# Fitting an antibody to a bacterial DUF4258 protein

Let's begin with the surface our antibody covers. The target is a bacterial DUF4258 domain-containing protein, and the patch centres on a strand that mixes acidic and hydrophobic side chains. Around it lie the end of a helix, the amino terminus, a tryptophan and a loop bearing positive charges.

Here is the target: MNCKEIAFSRHAVQRMFERGISRDAVVSTLSAGEVIDEYPTDQPYPSVLMLGWFDGQPLHLVAAKDAISDHCIVITVYIPKVDQWMEGFRKRNLP

And here is the starting antibody Fv: VH: EVQLLESGGGLVQPGGSLRLSCAASGFTFSDYAMSWVRQAPGKGLEWVSSIGRSGVFTYYADSVKGRFTISRDNSKNTLYLQMNSLRAEDTAVYYCARDQEVYTASAAGGLVWGQGTTVTVSS VL: QAVLTQPASLSASPGASASLTCTLRSGISVGNFNIYWYQQKPGSPPQYLLRYQPDSDKQQGSGVPSRFSGSKDASANAGILLISGLQSEDEADYYCMIELAQNNVFGGGTKLTVL

Predicted starting complex, target first:
């Protein structure tokens, strides 16, 4: 995402602290990451699921963008688990 | 087999408008992001615009932002590029390209290209 | 400053190897990007060759021979396309690409000549 400003939700900050995810990893994923799912009906803004790689480790984040201001909001962030995601971390395993 | 067929190119004067279309077949169109890439005569590749599978997320090169509008109609398997305020530097072959398949293990692939349509902007 | 820099031309002999580089500008790190490679022959649209991220997240394009491979040189901040066992049909223009903030950015291209 091309963001003029990046805001982090309370949930995203808590997840970053709990899981040791750096701000640099999140910023890298916003700029270099791949959109792997879309949530066009999310409110207040449409959001996307992104996959990035930082220091050889996969990272997932959900981000929204206010198309008028180009302000981005990081809604949540996590390290995808191998028991929940197929190889490549783009598609969930079936239950 | 993936097929992408561009149309709507032609000769137009500076300041004019054209609408490009790309008819898609051989894949589930609504599962893929789509892109336009252009190539000026004797030059390299230049990305123009991309659109997400839903049509909600759009992205533009700075050189075309505000003048070009990308859109799609998933019911017709068709990608569009509305080009307004055309300039001589917009002269190129315009390629339709299938971009990433969202929500699949295979979504990491590169662009699959059409044959292109020629746009000439000349006085 | 260009986002991606490729040498304009490269020559190599049949049966040898060619190493094509795609250097990212300072301020962005090759380790963070998928590096995509395309081949274009005269009069034809480009064709996808392969993508490389870390070694565990790579993809070969359909029908692309295994003698084409991707890698990264972190010290040079560059993506690399290696073509081994060069054949005359490998003579083409080669473009690298990254997605930077969902903007696809191409290098200027390298013309590979097989002599």
């Amino acid at each position: 995402m091309n963001c003029k400003e990046i805001a982090f939700s309370r949930h995203a900050v808590q997840r970053m602290f709990e899981r040791g995810i750096s701000r640099d990893a999140v910023v890298s994923t916003l700029s270099a990451g791949e959109v792997i799912d879309e949530y066009p009906t999310d409110q207040p803004y449409p959001s996307v699921l992104m996959l990035g790689w930082f220091d050889g480790q996969p990272l997932h984040l959900v981000a929204a963008k206010d198309a008028i201001s180009d302000h981005c909001i990081v809604i949540t962030v996590y390290i995808p688990k191998v028991d929940q995601w197929m190889e490549g971390f783009r598609k969930r395993n079936l239950p | 087999e993936v097929q992408l067929l561009e149309s709507g190119g032609g000769l137009v004067q500076p300041g004019g408008s054209l609408r490009l279309s790309c008819a898609a077949s051989g894949f589930t169109f609504s599962d893929y992001a789509m892109s336009w890439v252009r190539q000026a005569p004797g030059k390299g590749l230049e990305w123009v615009s991309s659109i997400g599978r839903s049509g909600v997320f759009t992205y533009y090169a700075d050189s075309v932002k505000g003048r070009f509008t990308i859109s799609r109609d998933n019911s017709k398997n068709t990608l569009y590029l509305q080009m307004n305020s055309l300039r001589a530097e917009d002269t190129a072959v315009y390629y339709c390209a299938r971009d990433q398949e969202v929500y699949t293990a295979s979504a990491a692939g590169g662009l699959v290209w059409g044959q292109g349509t020629t746009v000439t902007v000349s006085s | 400053q260009a986002v991606l820099t490729q040498p304009a031309s490269l020559s190599a002999s049949p049966g040898a190897s060619a190493s094509l580089t795609c250097t990212l500008r300072s301020g962005i790190s090759v380790g963070n990007f998928n590096i995509y490679w395309y081949q274009q022959k005269p009069g034809s649209p480009p064709q996808y060759l392969l993508r490389y991220q870390p070694d565990s997240d790579k993809q070969q394009g359909s029908g692309v021979p295994s003698r084409f491979s991707g890698s990264k040189d972190a010290s040079a901040n560059a993506g690399i396309l290696l073509i081994s066992g060069l054949q005359s049909e490998d003579e083409a223009d080669y473009y690298c690409m990254i997605e930077l903030a969902q903007n696809n950015v191409f290098g200027g291209g390298t013309k590979l000549t097989v002599l």

All the structures and binding effects we discuss are computed, and none has been measured. Residues are numbered sequentially along each chain, not by an antibody convention.

## Light CDR3 and heavy CDR2

If we introduce heavy Phe57Met, heavy Val102Lys and light Gln102Tyr together, binding is predicted to weaken sharply. Originally, heavy Phe57 rests against target Glu38, Pro46, Ser47 and Val48, and heavy Val102 against target Ile36 and Asp37. Light Gln102 hydrogen-bonds to the backbone of target Met1 and Gly33. The variant cannot be placed reliably, and we cannot blame any one edit.

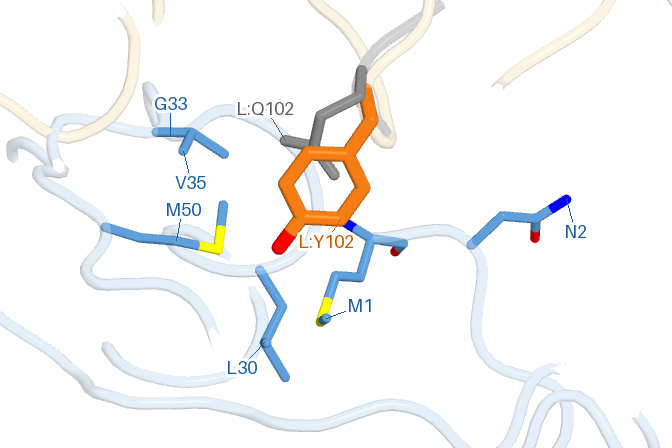
Light Gln102Tyr is overlaid on the earlier pose near target Met1, Gly33 and Val35, with the old side chain gray, the new one orange and target residues blue. Throughout, dashed lines are the polar contacts of just the one model drawn; the description keeps to bonds found in a majority of the models.

The light Leu100His variant is also built from the starting design, and is predicted to be much the weaker binder. The leucine only grazes target Ser31, and the variant has no dependable pose, so the contacts leave this loss unexplained.

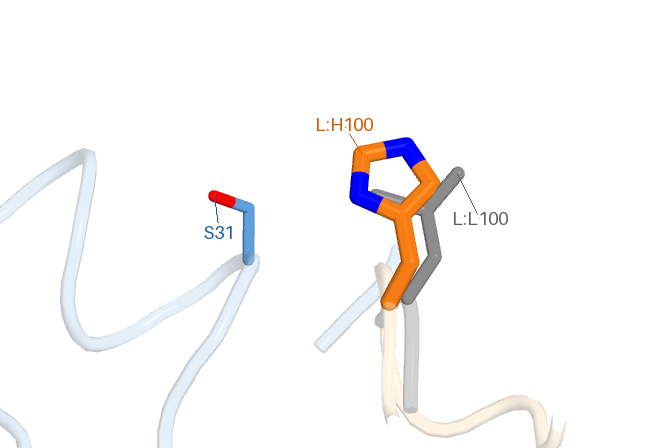
Light Leu100His is overlaid on the earlier pose beside target Ser31.

With heavy Gly52Leu, predicted affinity is about the same. The glycine hardly reaches target Glu38, whereas leucine lies against both Val35 and Glu38. Meanwhile, heavy Arg53 loses its salt bridge to target Asp37, which may cancel the gain. We keep the starting design.

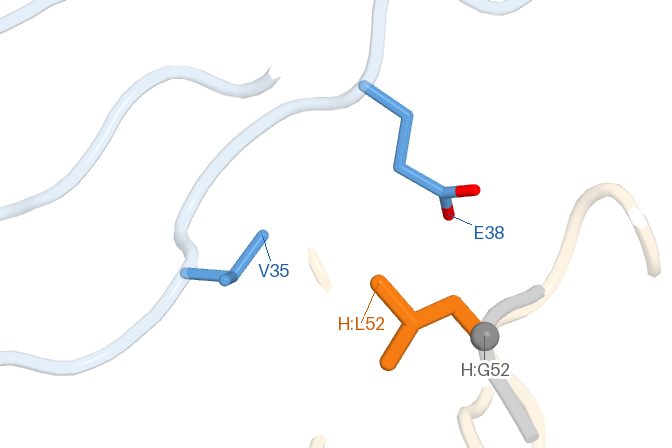
Heavy Gly52Leu appears with target Val35 and Glu38.

If we make light Gln102Asn, binding is expected to fall steeply. No trustworthy pose emerges. Asparagine keeps the amide but is one carbon shorter, so it may fall short of the target backbone that glutamine reaches.

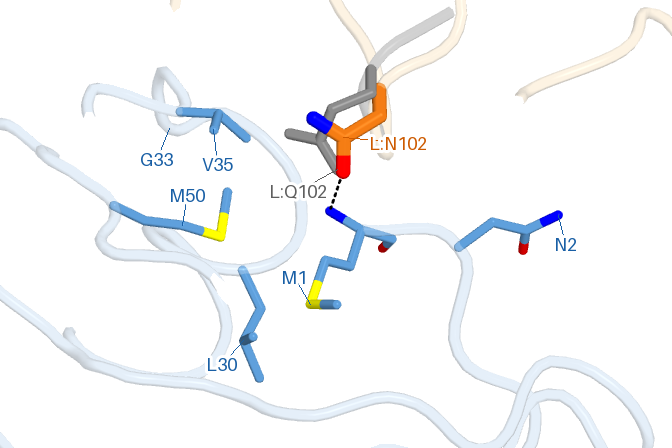
Light Gln102Asn appears with target Met1, Gly33 and Val35.

The next trial combines heavy Gly52Leu, heavy Ala107Ser and light Ala101Asn, and gives the stronger predicted binder. The leucine again meets target Val35 and Glu38, and the serine brushes target Arg90, where alanine had no lasting contact. Light Asn101 keeps alanine's contacts with target Met1 and Asn2 and its backbone hydrogen bond to target Ser31, and adds packing against that serine. Leucine alone changed little, so the other edits probably contribute, though we cannot separate them. All three go forward in the best design so far.

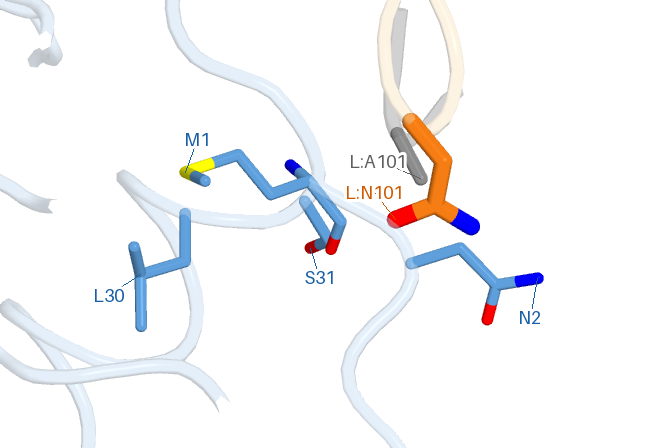
Light Ala101Asn appears with target Met1, Asn2, Leu30 and Ser31.

When light Gln102Asn is tried on this new background, predicted affinity drops greatly. Glutamine's hydrogen bonds to target Met1 and Gly33 disappear. The antibody adopts a different pose, with asparagine against target Glu34 and Val35 and bonded to the latter's backbone. Again, reach seems to matter.

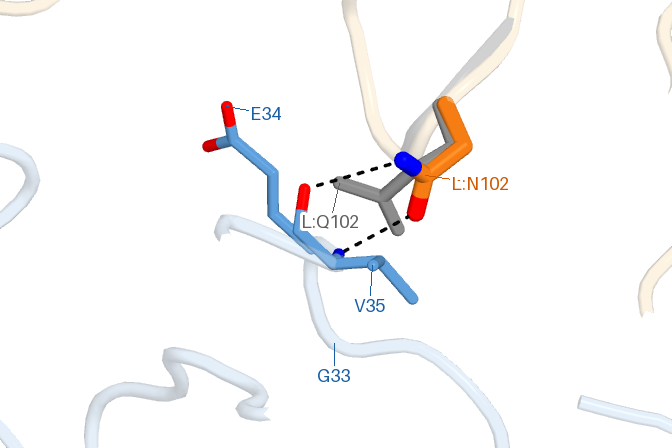
Light Gln102Asn appears with target Gly33, Glu34 and Val35, with the old binder overlaid on the new pose.

If heavy Tyr103Arg, light Gln53Tyr and light Asn101Leu go in together, modelled binding weakens severely. Heavy Tyr103 hydrogen-bonds to target Asp37 and Lys91; arginine loses those bonds, stays against Asp37 and makes a backbone bond to target Ile36. Light Tyr53 still meets target Trp53, while light Leu101 keeps target Asn2 and Ser31 but lets go of Met1. The lost polar contacts may matter, but no edit is isolated.

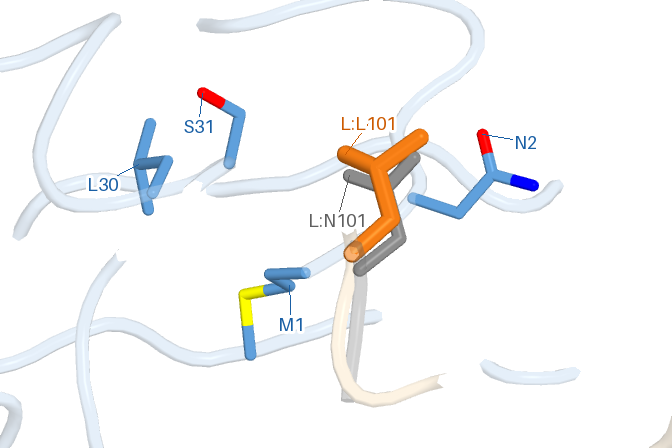
Light Asn101Leu appears with target Met1, Asn2, Leu30 and Ser31.

## Loops around the acidic strand

The light Asn34Pro variant, made from the best design so far, is predicted to bind far more weakly. This CDR1 asparagine only skims target Glu34 and Arg90, and the variant's placement is uncertain. Proline restricts the backbone and removes its amide hydrogen, so the loop's shape may suffer.

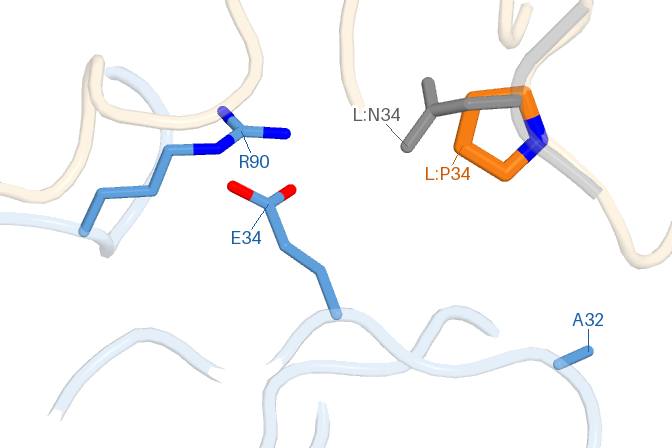
Light Asn34Pro is overlaid on the earlier pose near target Ala32, Glu34 and Arg90.

With heavy Glu101Asp, predicted affinity increases. This CDR3 side chain gets shorter and keeps its charge, but neither version holds a steady contact with the target. Neighbouring heavy Val102 even loses its packing against target Asp37. The contacts don't explain the gain, and the edit is carried forward.

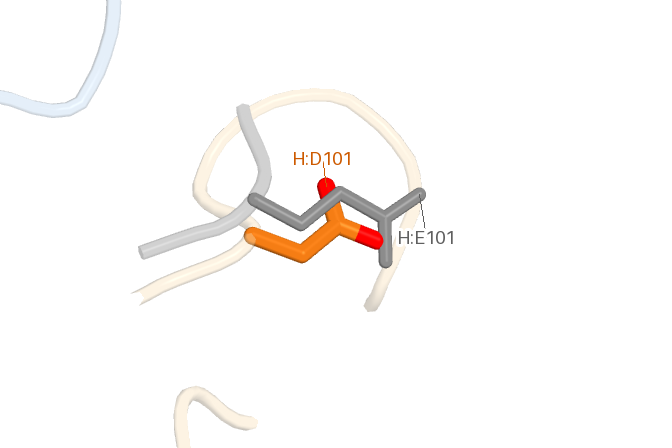
Heavy Glu101Asp is shown with no target residue close enough to draw.

If we introduce heavy Phe57Tyr, binding is predicted to weaken greatly. Phenylalanine nestles among target Glu38, Pro46, Ser47 and Val48, while the tyrosine variant finds no convincing pose. Perhaps the added hydroxyl lacks room or a hydrogen-bond partner there.

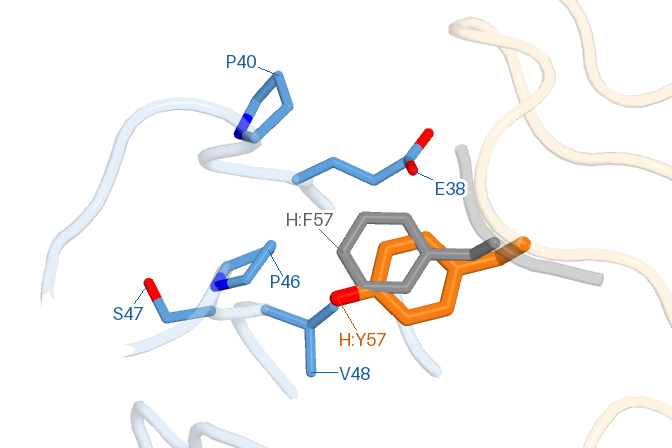
Heavy Phe57Tyr appears with target Glu38, Pro40, Pro46, Ser47 and Val48.

A variant carrying heavy Arg53Gln, Thr104His and Ser106Thr is computed to be much the weaker binder. Beforehand, heavy Arg53 has a backbone hydrogen bond with target Glu38, heavy Thr104 grazes target Lys91, and heavy Ser106 has no regular partner. The new contacts cannot be assigned. Removing a positive charge beside an acidic strand could hurt, but so could either other edit.

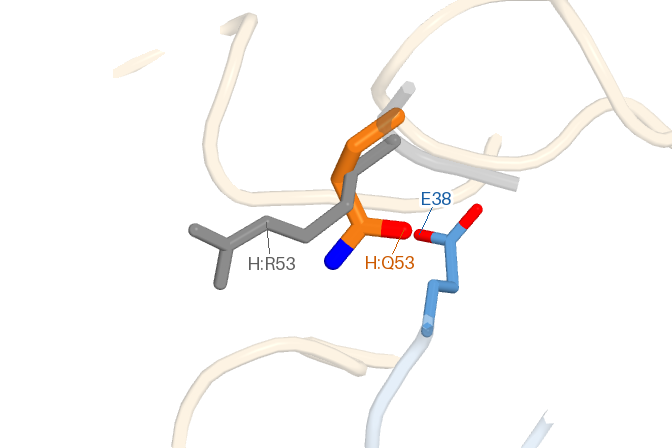
Heavy Arg53Gln is overlaid on the earlier pose beside target Glu38.

The heavy Val102Gly variant's predicted affinity rises. Valine sits against target Ile36, whereas glycine only brushes target Ile36 and Arg90, and light Asn34 loses a hydrogen bond to target Glu34. Reduced contact hardly explains a gain; possibly glycine lets heavy CDR3 settle with less strain. This becomes the best design so far.

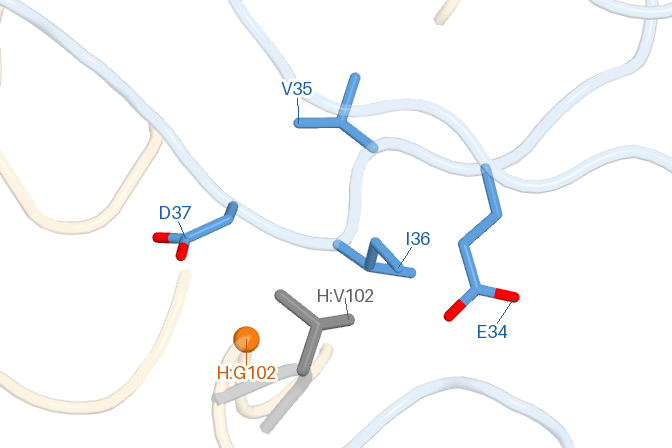
Heavy Val102Gly appears with target Glu34, Val35, Ile36 and Asp37.

If light Asn34Pro is introduced now, binding is expected to weaken. Faint contacts with target Glu34 and Arg90 give way to equally faint ones with Ala32 and Glu34. That modest change again suggests a cost within the loop itself.

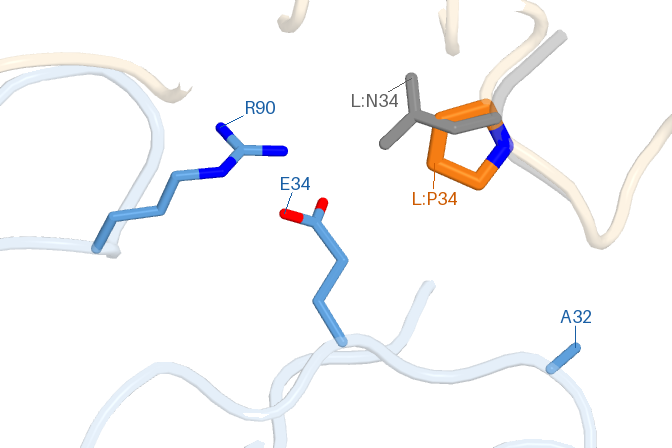
Light Asn34Pro appears with target Ala32, Glu34 and Arg90.

The heavy Phe57Tyr variant, rebuilt from the best design so far, is again predicted to be far weaker. Phenylalanine occupies the same niche by target Pro46 and Val48, and tyrosine again leaves the pose unresolved. The heavy CDR3 edits apparently make the hydroxyl no more welcome.

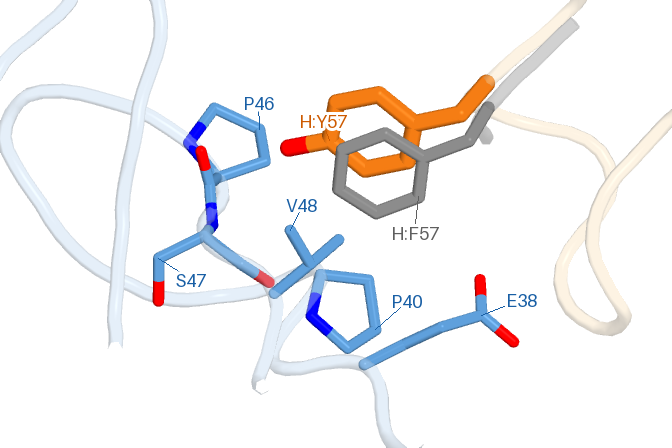
Heavy Phe57Tyr is overlaid on the earlier pose near target Glu38, Pro46, Ser47 and Val48.

## The light chain at the tryptophan and amino terminus

With light Gln53Val, predicted affinity decreases. This CDR2 glutamine lies against target Trp53, which the shorter, branched valine seems unable to hold. Light Asp57 also loses its hydrogen bond to that tryptophan, and heavy Ala108 its packing against target Arg90. Light Asn34 regains its bond to target Glu34, apparently without making up the difference.

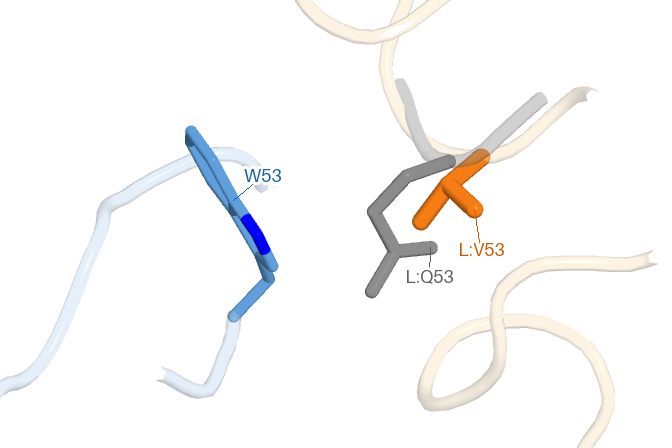
Light Gln53Val appears with target Trp53.

If we make light Asn101Trp, modelled binding falls sharply. Asparagine fits against target Met1, Asn2 and Ser31, hydrogen-bonding to the backbone of Met1 and Ser31. With tryptophan the antibody sits differently, and the ring meets target Val13, Met16, Phe17 and Arg23. It is probably too bulky for the original site.

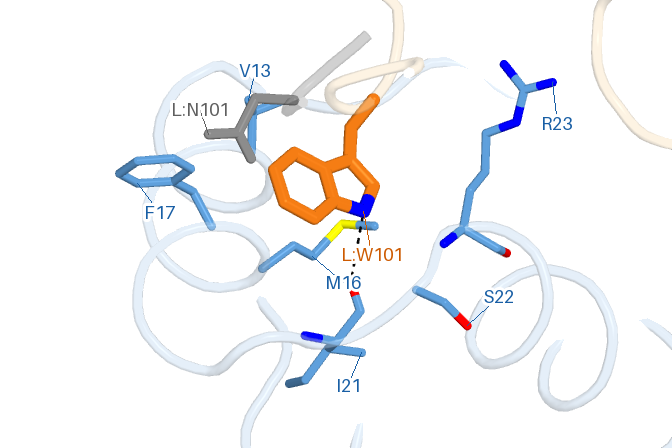
Light Asn101Trp appears with target Val13, Met16, Phe17 and Arg23, with the old binder overlaid on the new pose.

The light Gly31Tyr variant is predicted to be neither clearly stronger nor weaker than the best design so far. Both residues merely skim target Trp53, so the added ring in CDR1 seems to find little to do. The edit is not kept.

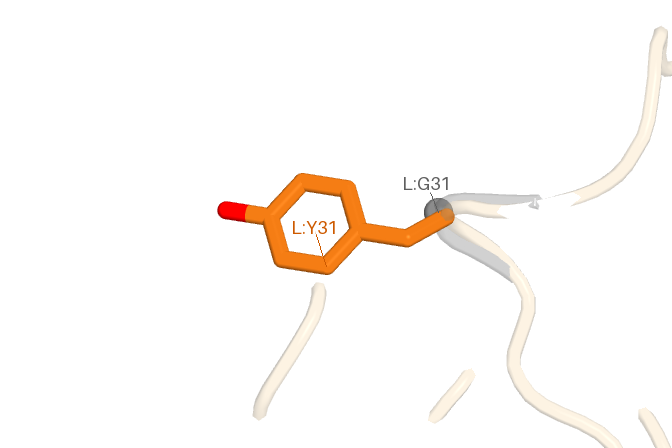
Light Gly31Tyr is shown with no target residue close enough to draw.

## The whole interface

The best design overall carries heavy Gly52Leu, Glu101Asp, Val102Gly and Ala107Ser, together with light Ala101Asn. It is predicted to bind far better than the starting design, and its interface is modelled with confidence.

Here is its sequence: VH: EVQLLESGGGLVQPGGSLRLSCAASGFTFSDYAMSWVRQAPGKGLEWVSSILRSGVFTYYADSVKGRFTISRDNSKNTLYLQMNSLRAEDTAVYYCARDQDGYTASSAGGLVWGQGTTVTVSS VL: QAVLTQPASLSASPGASASLTCTLRSGISVGNFNIYWYQQKPGSPPQYLLRYQPDSDKQQGSGVPSRFSGSKDASANAGILLISGLQSEDEADYYCMIELNQNNVFGGGTKLTVL

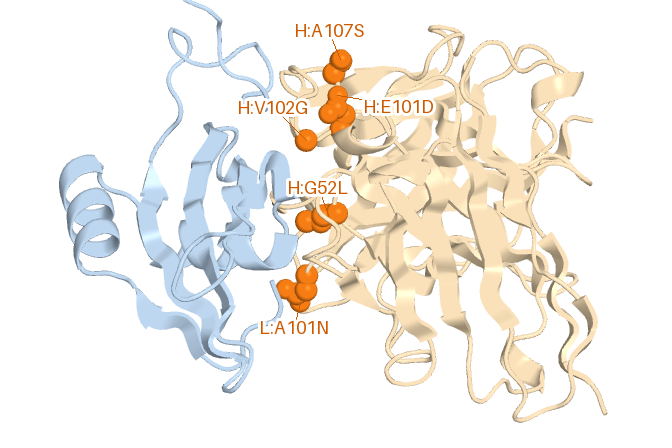
The final complex shows the target in pale blue and the binder in pale orange, with side chains that differ from the start as orange spheres.

So what does this target want? Along the acidic strand, the predictions favor a heavy CDR2 that combines packing with polar contacts. Heavy Leu52 covers target Val35 and Glu38, heavy Arg53 forms salt bridges with target Asp37 and Glu38, and heavy Ser54 hydrogen-bonds to that glutamate. Heavy position 57 does best with phenylalanine's plain aromatic ring. In heavy CDR3, the smaller Asp101 and Gly102 are favored, perhaps for loop shape.

On the light chain, the predictions favor amides of particular lengths: Asn101 and Gln102 by the target's amino terminus, and Gln53 against its tryptophan. Light Asp57, never edited, links target Trp53 and Arg90. What the predictions tell us to avoid is tyrosine at heavy 57, proline at light 34, valine at light 53, a bulky ring at light 101 and a shortened amide at light 102.